Reshaping a minibinder's interface with a DUF2744 protein

The binder covers a largely hydrophobic surface on a DUF2744 domain-containing protein from Corynebacterium. A loop rich in leucine runs into a helix bearing arginine, phenylalanine and isoleucine, and a second loop lies alongside. The binder is a 70-residue miniprotein that meets this surface with two helices.

Target sequence: MGIPLQHQMDMDKPEEHLLWGLVNIGGLAGVPLLLDERFMRIWSKHLYRCGFRHHPELQELWYKPPTDDATLFQGIGGEWVESEPGVMPALYSKDEILQKMVTSMSDDDKLRLAELLGGDDGGHSGE

Starting binder sequence: SDDEEEKERKEFIDMYINSAKMDIELFKYYVKKKKEEGDINKKEIRKKLIVTIILVSINLLMALILYLQQ

Modelled complex:
């Protein structure tokens, strides 16, 4: 079970529309409270049916997931980062972004990128 | 129906138990990070432990209540 991240949600599904915003909500109060994702889905659906909708232009909080192996435990080690309304903050350094891109690439894509960057101009004498 | 109601009850029991497990893992992670930082404050760890015990107890109590409603 992975962290329900904002970009992974189907915003047309009531149970997912607000789900991503409930991740690690206990951290705001300094309380070590985590809840099973299924509770958060129930709450998202309820609030959606009450008429609550996400307004991206008002968004001031952005979740930064952890960079280590805390993905098994719904947002342990992640944090909510504050911004001006509607302005996405820089959550990761360029190096962190590149590392994630490389880690998510297939072996075939990694090989193609290495070829593009290396140009086959002599990194290895062997073929 | 009664079968659907029983499925729902079993799912909620699992949800409460899993939430208790997650609270335990959060405390273990907190202690691990404080050891790695070399910043062990026994008073703060004890406070976090007490809160964790309370939260786990609430989750397990809810699971027990649902279990007894067969």
């Amino acid at each position: 079970m992975g962290i329900p991240l904002q970009h992974q949600m189907d915003m047309d599904k009531p149970e997912e529309h607000l789900l991503w915003g409930l991740v690690n909500i206990g951290g705001l109060a300094g309380v070590p409270l985590l809840l099973d994702e299924r509770f958060m889905r129930i709450w998202s659906k309820h609030l959606y049916r009450c008429g609550f909708r996400h307004h991206p232009e008002l968004q001031e909080l952005w979740y930064k997931p952890p960079t280590d192996d805390a993905t098994l435990f719904q947002g342990i080690g992640g944090e909510w980062v504050e911004s001006e309304p509607g302005v996405m903050p820089a959550l990761y350094s360029k190096d962190e972004i590149l590392q994630k891109m490389v880690t998510s690439m297939s072996d075939d894509d990694k090989l193609r990128l290495a070829e593009l960057l290396g140009g086959d101009d002599g990194g290895h004498s062997g073929e | 129906s009664d079968d659907e109601e029983e499925k729902e009850r079993k799912e909620f029991i699992d949800m409460y138990i899993n939430s208790a497990k997650m609270d335990i893992e959060l405390f273990k992670y907190y202690v691990k990070k404080k050891k790695e930082e070399g910043d062990i404050n026994k008073k703060e760890i004890r406070k976090k432990l007490i809160v964790t015990i309370i939260l786990v107890s609430i989750n397990l109590l809810m699971a027990l209540i649902l279990y007894l409603q067969q």

All structures and outcomes here are computed predictions, not laboratory measurements. Each round makes substitutions in the baseline, the best binder so far, and is judged against it.

Round 1 changes aspartate 14 to lysine, glutamate 37 to serine and lysine 43 to glutamate. Predicted binding is far weaker. Binder Asp14 forms a salt bridge with target Arg38, while the other two positions have no steady contact. The variant cannot be placed reliably on the target. Repulsion between lysine and arginine is a plausible cause, though the substitutions are not tested separately.

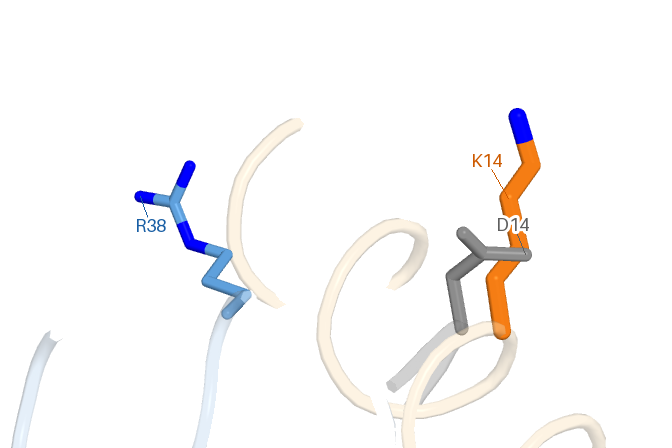
Aspartate 14 to lysine beside target Arg38, with the old side chain gray, the new one orange and the target blue. These views use one predicted model apiece and draw its polar contacts as dashes; the description keeps to bonds found in a majority of the models.

Round 2 changes phenylalanine 12 to serine, and the predicted effect is negative. The binder's ring rests against Phe39 and Ile42 on the target helix, whereas serine keeps no steady contact. Binder Glu11 now meets target Arg38, but this apparently cannot replace the lost hydrophobic cover.

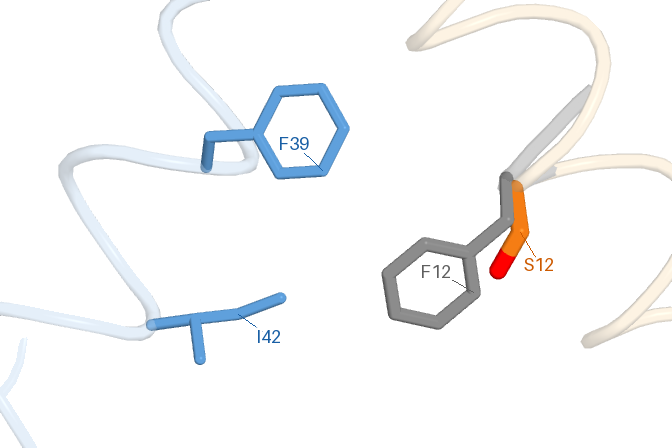
Phenylalanine 12 to serine, with target Phe39 and Ile42.

In round 3, serine 19 and aspartate 23 both become isoleucine, and glutamate 25 becomes phenylalanine. The set is predicted to impair binding severely. In the baseline, Ser19 and Asp23 hydrogen-bond to the target backbone at Asp36 and Leu34 respectively, and Glu25 lies against target Phe73. The variant has no dependable pose. Isoleucine side chains cannot form hydrogen bonds, which may contribute.

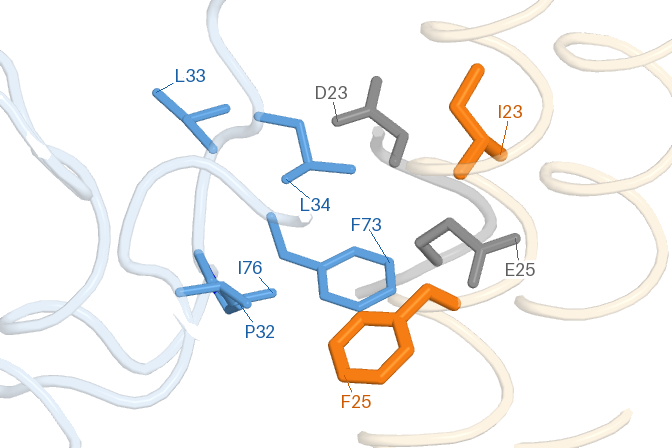
Glutamate 25 to phenylalanine and aspartate 23 to isoleucine, near target Leu34, Phe73 and Ile76.

Round 4 changes tyrosine 16 to arginine. Predicted binding is weaker. Either side chain contacts target Phe39, but binder Asp23 loses its hydrogen bond to the backbone of target Leu34. A flexible, charged residue may seat the helix less well than an aromatic ring does.

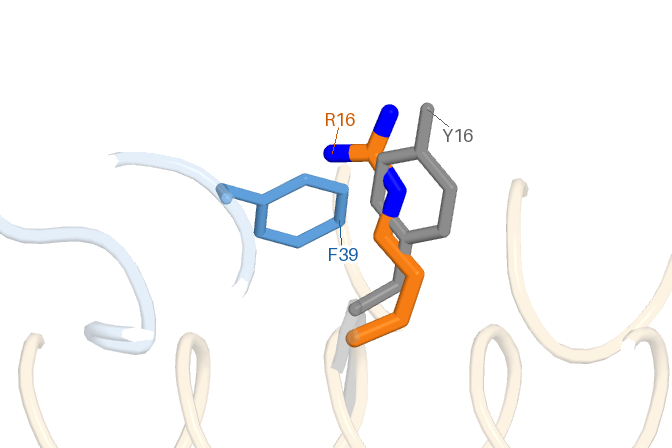
Tyrosine 16 to arginine, beside target Phe39.

Round 5, threonine 52 to leucine, leaves predicted binding about the same. From the binder's second helix, both residues only graze target Pro32, so the extra hydrophobic bulk seems to find little use. Binder Glu11 and Met22 pick up contacts with target Arg38 and Phe73 respectively, without evident benefit. Threonine stays.

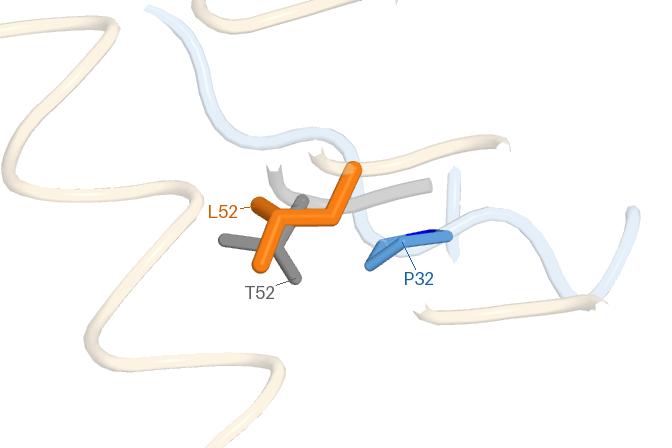
Threonine 52 to leucine, near target Pro32.

Round 6 combines methionine 15 to tryptophan, methionine 22 to tyrosine and valine 51 to phenylalanine. The predicted effect is strongly negative. Binder Met15 fits against target Asp36, Arg38 and Phe39, binder Met22 against target Leu34, Leu35 and Gln74, and binder Val51 against target Pro32. No convincing complex emerges for the variant, perhaps because rigid rings crowd sites that are already filled.

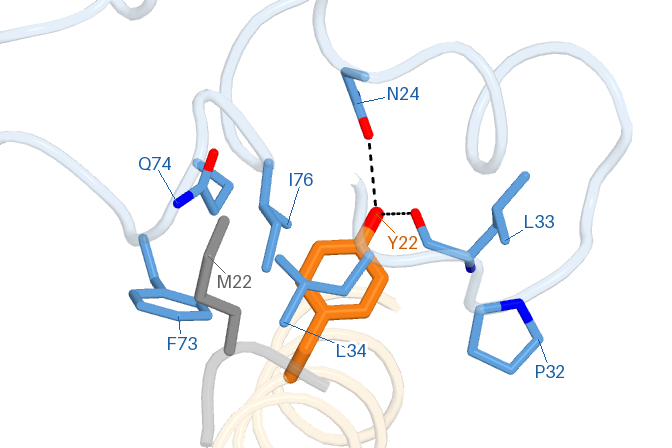
Methionine 22 to tyrosine, with target residues including Leu34, Phe73 and Gln74.

Round 7 changes aspartate 14 and methionine 15 to tyrosine, and lysine 33 to asparagine. Predicted binding is much weaker. Binder Lys33 has no steady contact, but the other two residues both engage target Arg38. Removing the salt bridge while enlarging its neighbour could disrupt this patch, although the variant's placement is too uncertain to tell.

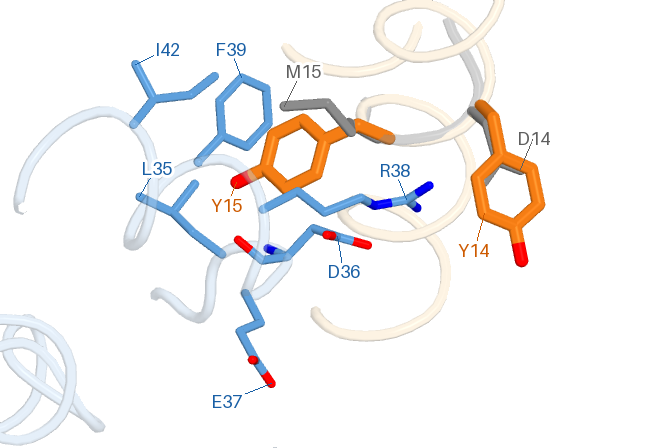
Tyrosines replacing aspartate 14 and methionine 15, laid onto the baseline's pose near target Asp36, Arg38 and Phe39.

Round 8 changes asparagine 59 to phenylalanine, which is predicted to improve binding. Asparagine, on the second helix, makes no steady contact, whereas phenylalanine reaches target Leu33 and Leu35. Covering these leucines with a nonpolar ring probably explains the gain. Binder Asp23 also settles against target Leu33 and Leu34, and binder Glu11 against target Arg38. This variant replaces the starting design as the baseline.

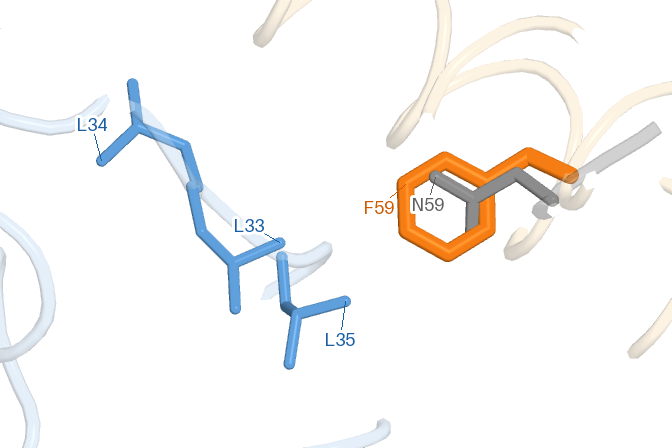
Asparagine 59 to phenylalanine, with target Leu33, Leu34 and Leu35.

Round 9 changes tyrosine 16 to tryptophan, and the predicted effect is neutral. The larger ring still meets target Phe39, while binder Asp23 loses contact with target Leu33. Together with round 4, this suggests that aromatic character matters more here than ring size. The baseline keeps tyrosine.

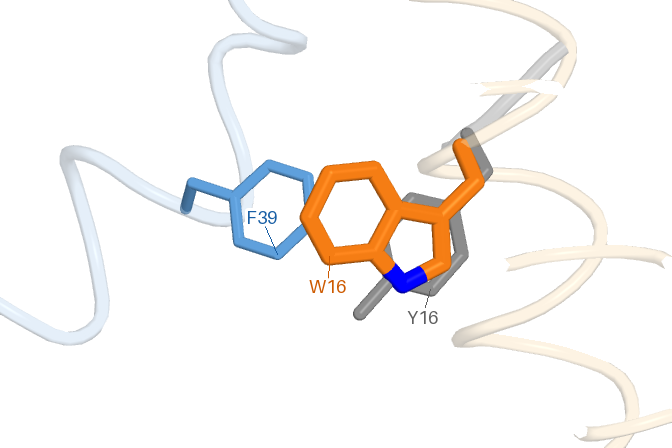
Tyrosine 16 to tryptophan, beside target Phe39.

Round 10 changes methionine 15 to threonine, asparagine 18 to lysine and leucine 26 to methionine. Together they are predicted to impair binding greatly. Binder Asn18 hydrogen-bonds to target Asp36, and binder Leu26 sits among target Pro32, Leu34 and Ile76. The variant finds no reliable position. Shortening residue 15 and replacing residue 18 may disturb the fit around target Asp36, but no single substitution can be blamed.

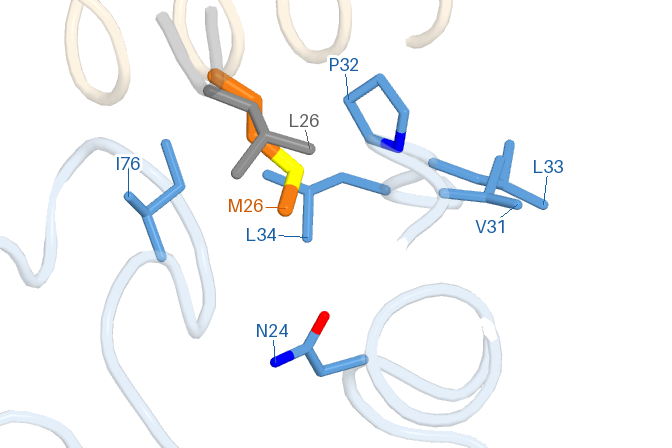
Leucine 26 to methionine, with target residues including Pro32, Leu34 and Ile76.

Round 11 takes aspartate 14 to alanine, serine 19 to isoleucine and methionine 22 to threonine. Predicted binding is far weaker. These substitutions remove the charge facing target Arg38, the hydroxyl near target Asp36 and a long side chain that touches both target loops. Any of these losses could matter, and there is no trustworthy pose to distinguish them.

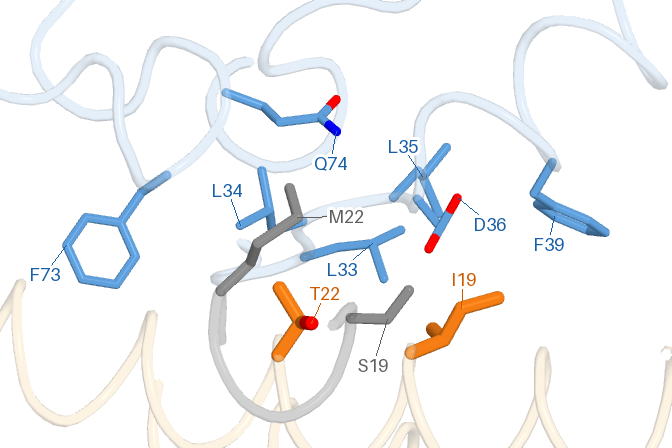
Methionine 22 to threonine and serine 19 to isoleucine, near target Leu34, Leu35, Asp36 and Gln74.

Round 12 changes glutamate 11 to leucine, phenylalanine 12 to tyrosine and leucine 26 to tryptophan. Predicted binding hardly moves. Binder positions 11 and 12 keep their partners on the target helix, while Trp26 retains target Pro32 and Leu34 and trades Ile76 for Val31. Binder Ser19, Met22 and Asp23 lose some packing, so gains and losses may cancel. The baseline is unchanged.

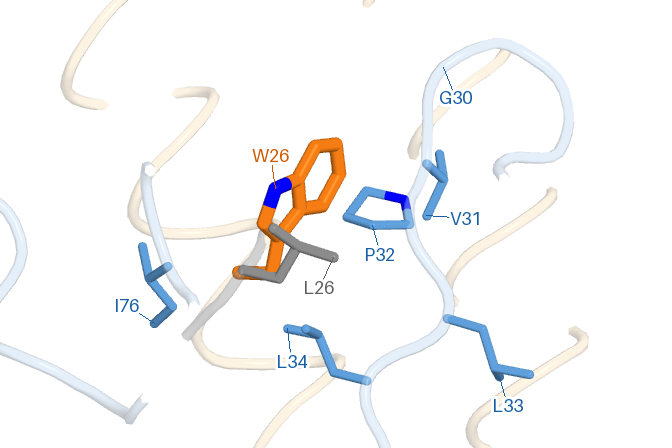
Leucine 26 to tryptophan, with target Gly30 through Leu34 and Ile76.

Round 13 changes aspartate 3 to glutamate, glutamate 11 to leucine and aspartate 23 to histidine. The predicted effect is positive. Binder position 3 still has no steady contact, and Leu11 meets target Arg38 as glutamate does. Histidine preserves the packing against target Leu33 and Leu34 and the hydrogen bond to the latter's backbone.

The second helix's contacts shift: binder Lys48 gains target Val31, and binder Val51 moves from target Pro32 to Leu28 and Val31. Binder Leu55 and Ser19 lose contact with target Leu33 and Leu35 respectively. Removing a negative charge beside the hydrophobic loop may help, but that change is not isolated. All three substitutions are carried forward.

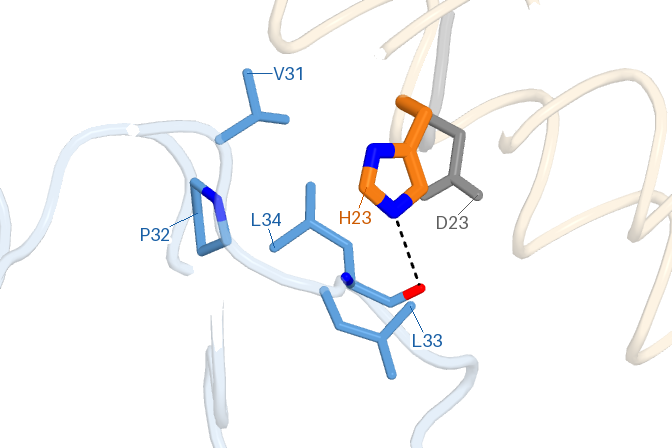
Aspartate 23 to histidine, with target Val31 through Leu34.

Round 14 changes phenylalanine 12 to tyrosine, glutamate 25 to aspartate and phenylalanine 59 to asparagine. Predicted binding is weaker. Tyrosine keeps target Phe39 but loses Ile42, aspartate still touches target Phe73, and asparagine gives up target Leu35. Elsewhere, binder Tyr29 loses target Ile76, while binder Asn18 adds packing with target Asp36. Round 8 makes the loss of binder Phe59 a likely contributor.

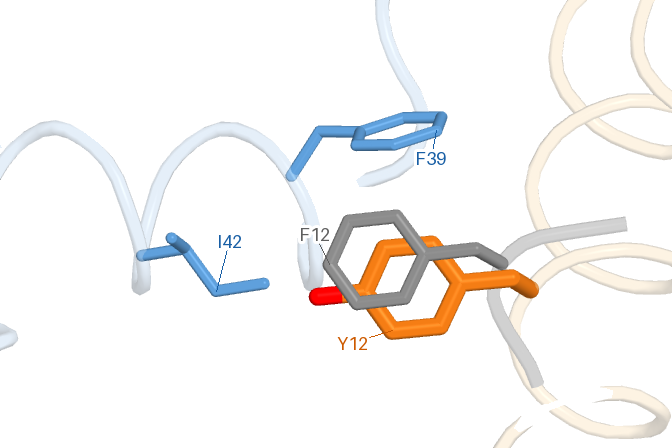
Phenylalanine 12 to tyrosine, with target Phe39 and Ile42.

Round 15 changes serine 19 to threonine, histidine 23 to asparagine and glutamate 25 to arginine, with a strongly negative predicted effect. Binder positions 19 and 23 keep their hydrogen bonds, and threonine adds contact with target Leu35. However, asparagine loses the packing against target Leu33 and Leu34, and arginine only brushes target Phe73 and Ile76. Binder Lys48 lets go of target Gly30 and Val31, and binder Val51 of target Leu28. The retained hydrogen bonds seem insufficient without the surrounding contacts.

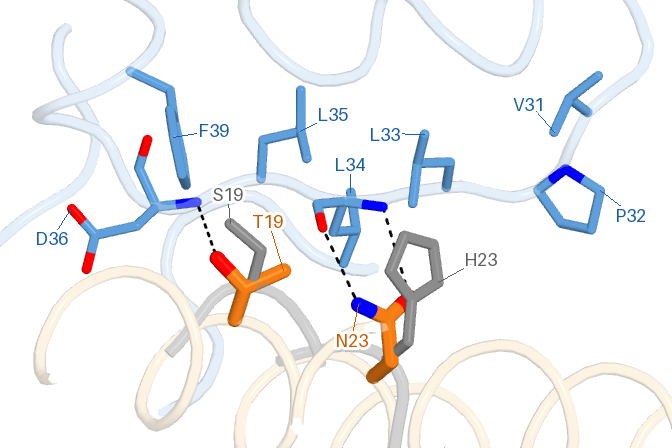
Serine 19 to threonine and histidine 23 to asparagine, with target Val31 through Asp36 and Phe39.

Round 16 changes histidine 23 to glutamine, leucine 26 to tryptophan and leucine 55 to isoleucine. The combination is predicted to improve binding. Glutamine hydrogen-bonds to the target backbone at Pro32 as well as Leu34, plausibly because its amide can both donate and accept, though it gives up packing against target Leu33. Tryptophan adds target Val31 and, unlike in round 12, keeps Ile76. Position 55 stays marginal, and binder Lys48 loses its hydrogen bond to target Gly30. The three substitutions enter the baseline together, their individual shares unknown.

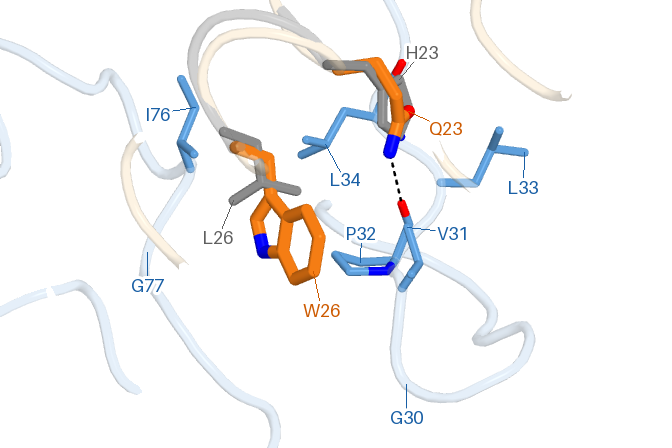
Leucine 26 to tryptophan and histidine 23 to glutamine, near target Val31, Pro32, Leu34 and Ile76.

Round 17 changes phenylalanine 59 to methionine, and predicted binding is about the same. The ring rests on target Leu33 and Leu35, whereas methionine only skims that stretch. The contacts do not explain why this costs so little. Phenylalanine stays.

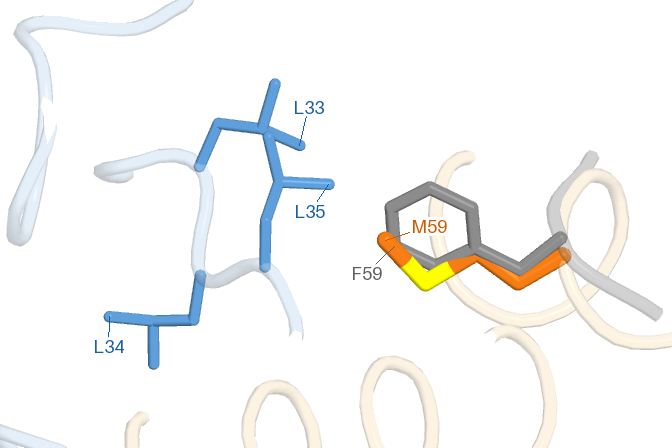
Phenylalanine 59 to methionine, with target Leu33, Leu34 and Leu35.

The best design overall comes from round 16, and its predicted binding is far stronger than the starting design's. It carries Glu3, Leu11, Gln23, Trp26, Ile55 and Phe59, and its interface is confidently modelled.

Final binder sequence: SDEEEEKERKLFIDMYINSAKMQIEWFKYYVKKKKEEGDINKKEIRKKLIVTIIIVSIFLLMALILYLQQ

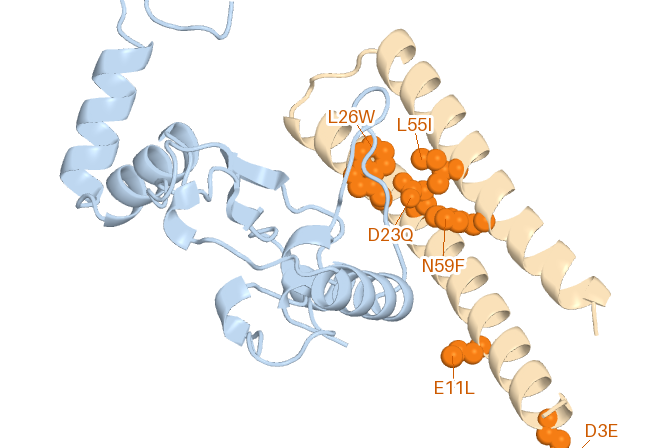
The final complex, with the target pale blue, the binder pale orange and side chains that differ from the start as orange spheres.

Against the target helix, the predictions favor aromatic residues at binder positions 12 and 16 to cover target Phe39, with position 12 also reaching Ile42. The favored designs retain binder Asp14 opposite target Arg38, flexible methionines at 15 and 22, and Asn18 and Ser19 for hydrogen bonds to target Asp36.

Along the target loops, the predictions favor backbone hydrogen bonds surrounded by nonpolar packing. Binder Gln23 and Trp26 supply this in combination, flanked by Tyr29, Val51 and Lys48, which bonds to the backbone of target Ala29. Binder position 59 does best with a hydrophobic side chain, either phenylalanine or methionine. The predictions argue against serine at 12, arginine at 16 and asparagine at 59. Replacing binder residues 14, 15, 18, 19 or 22 also looks risky, although that evidence comes entirely from combined substitutions.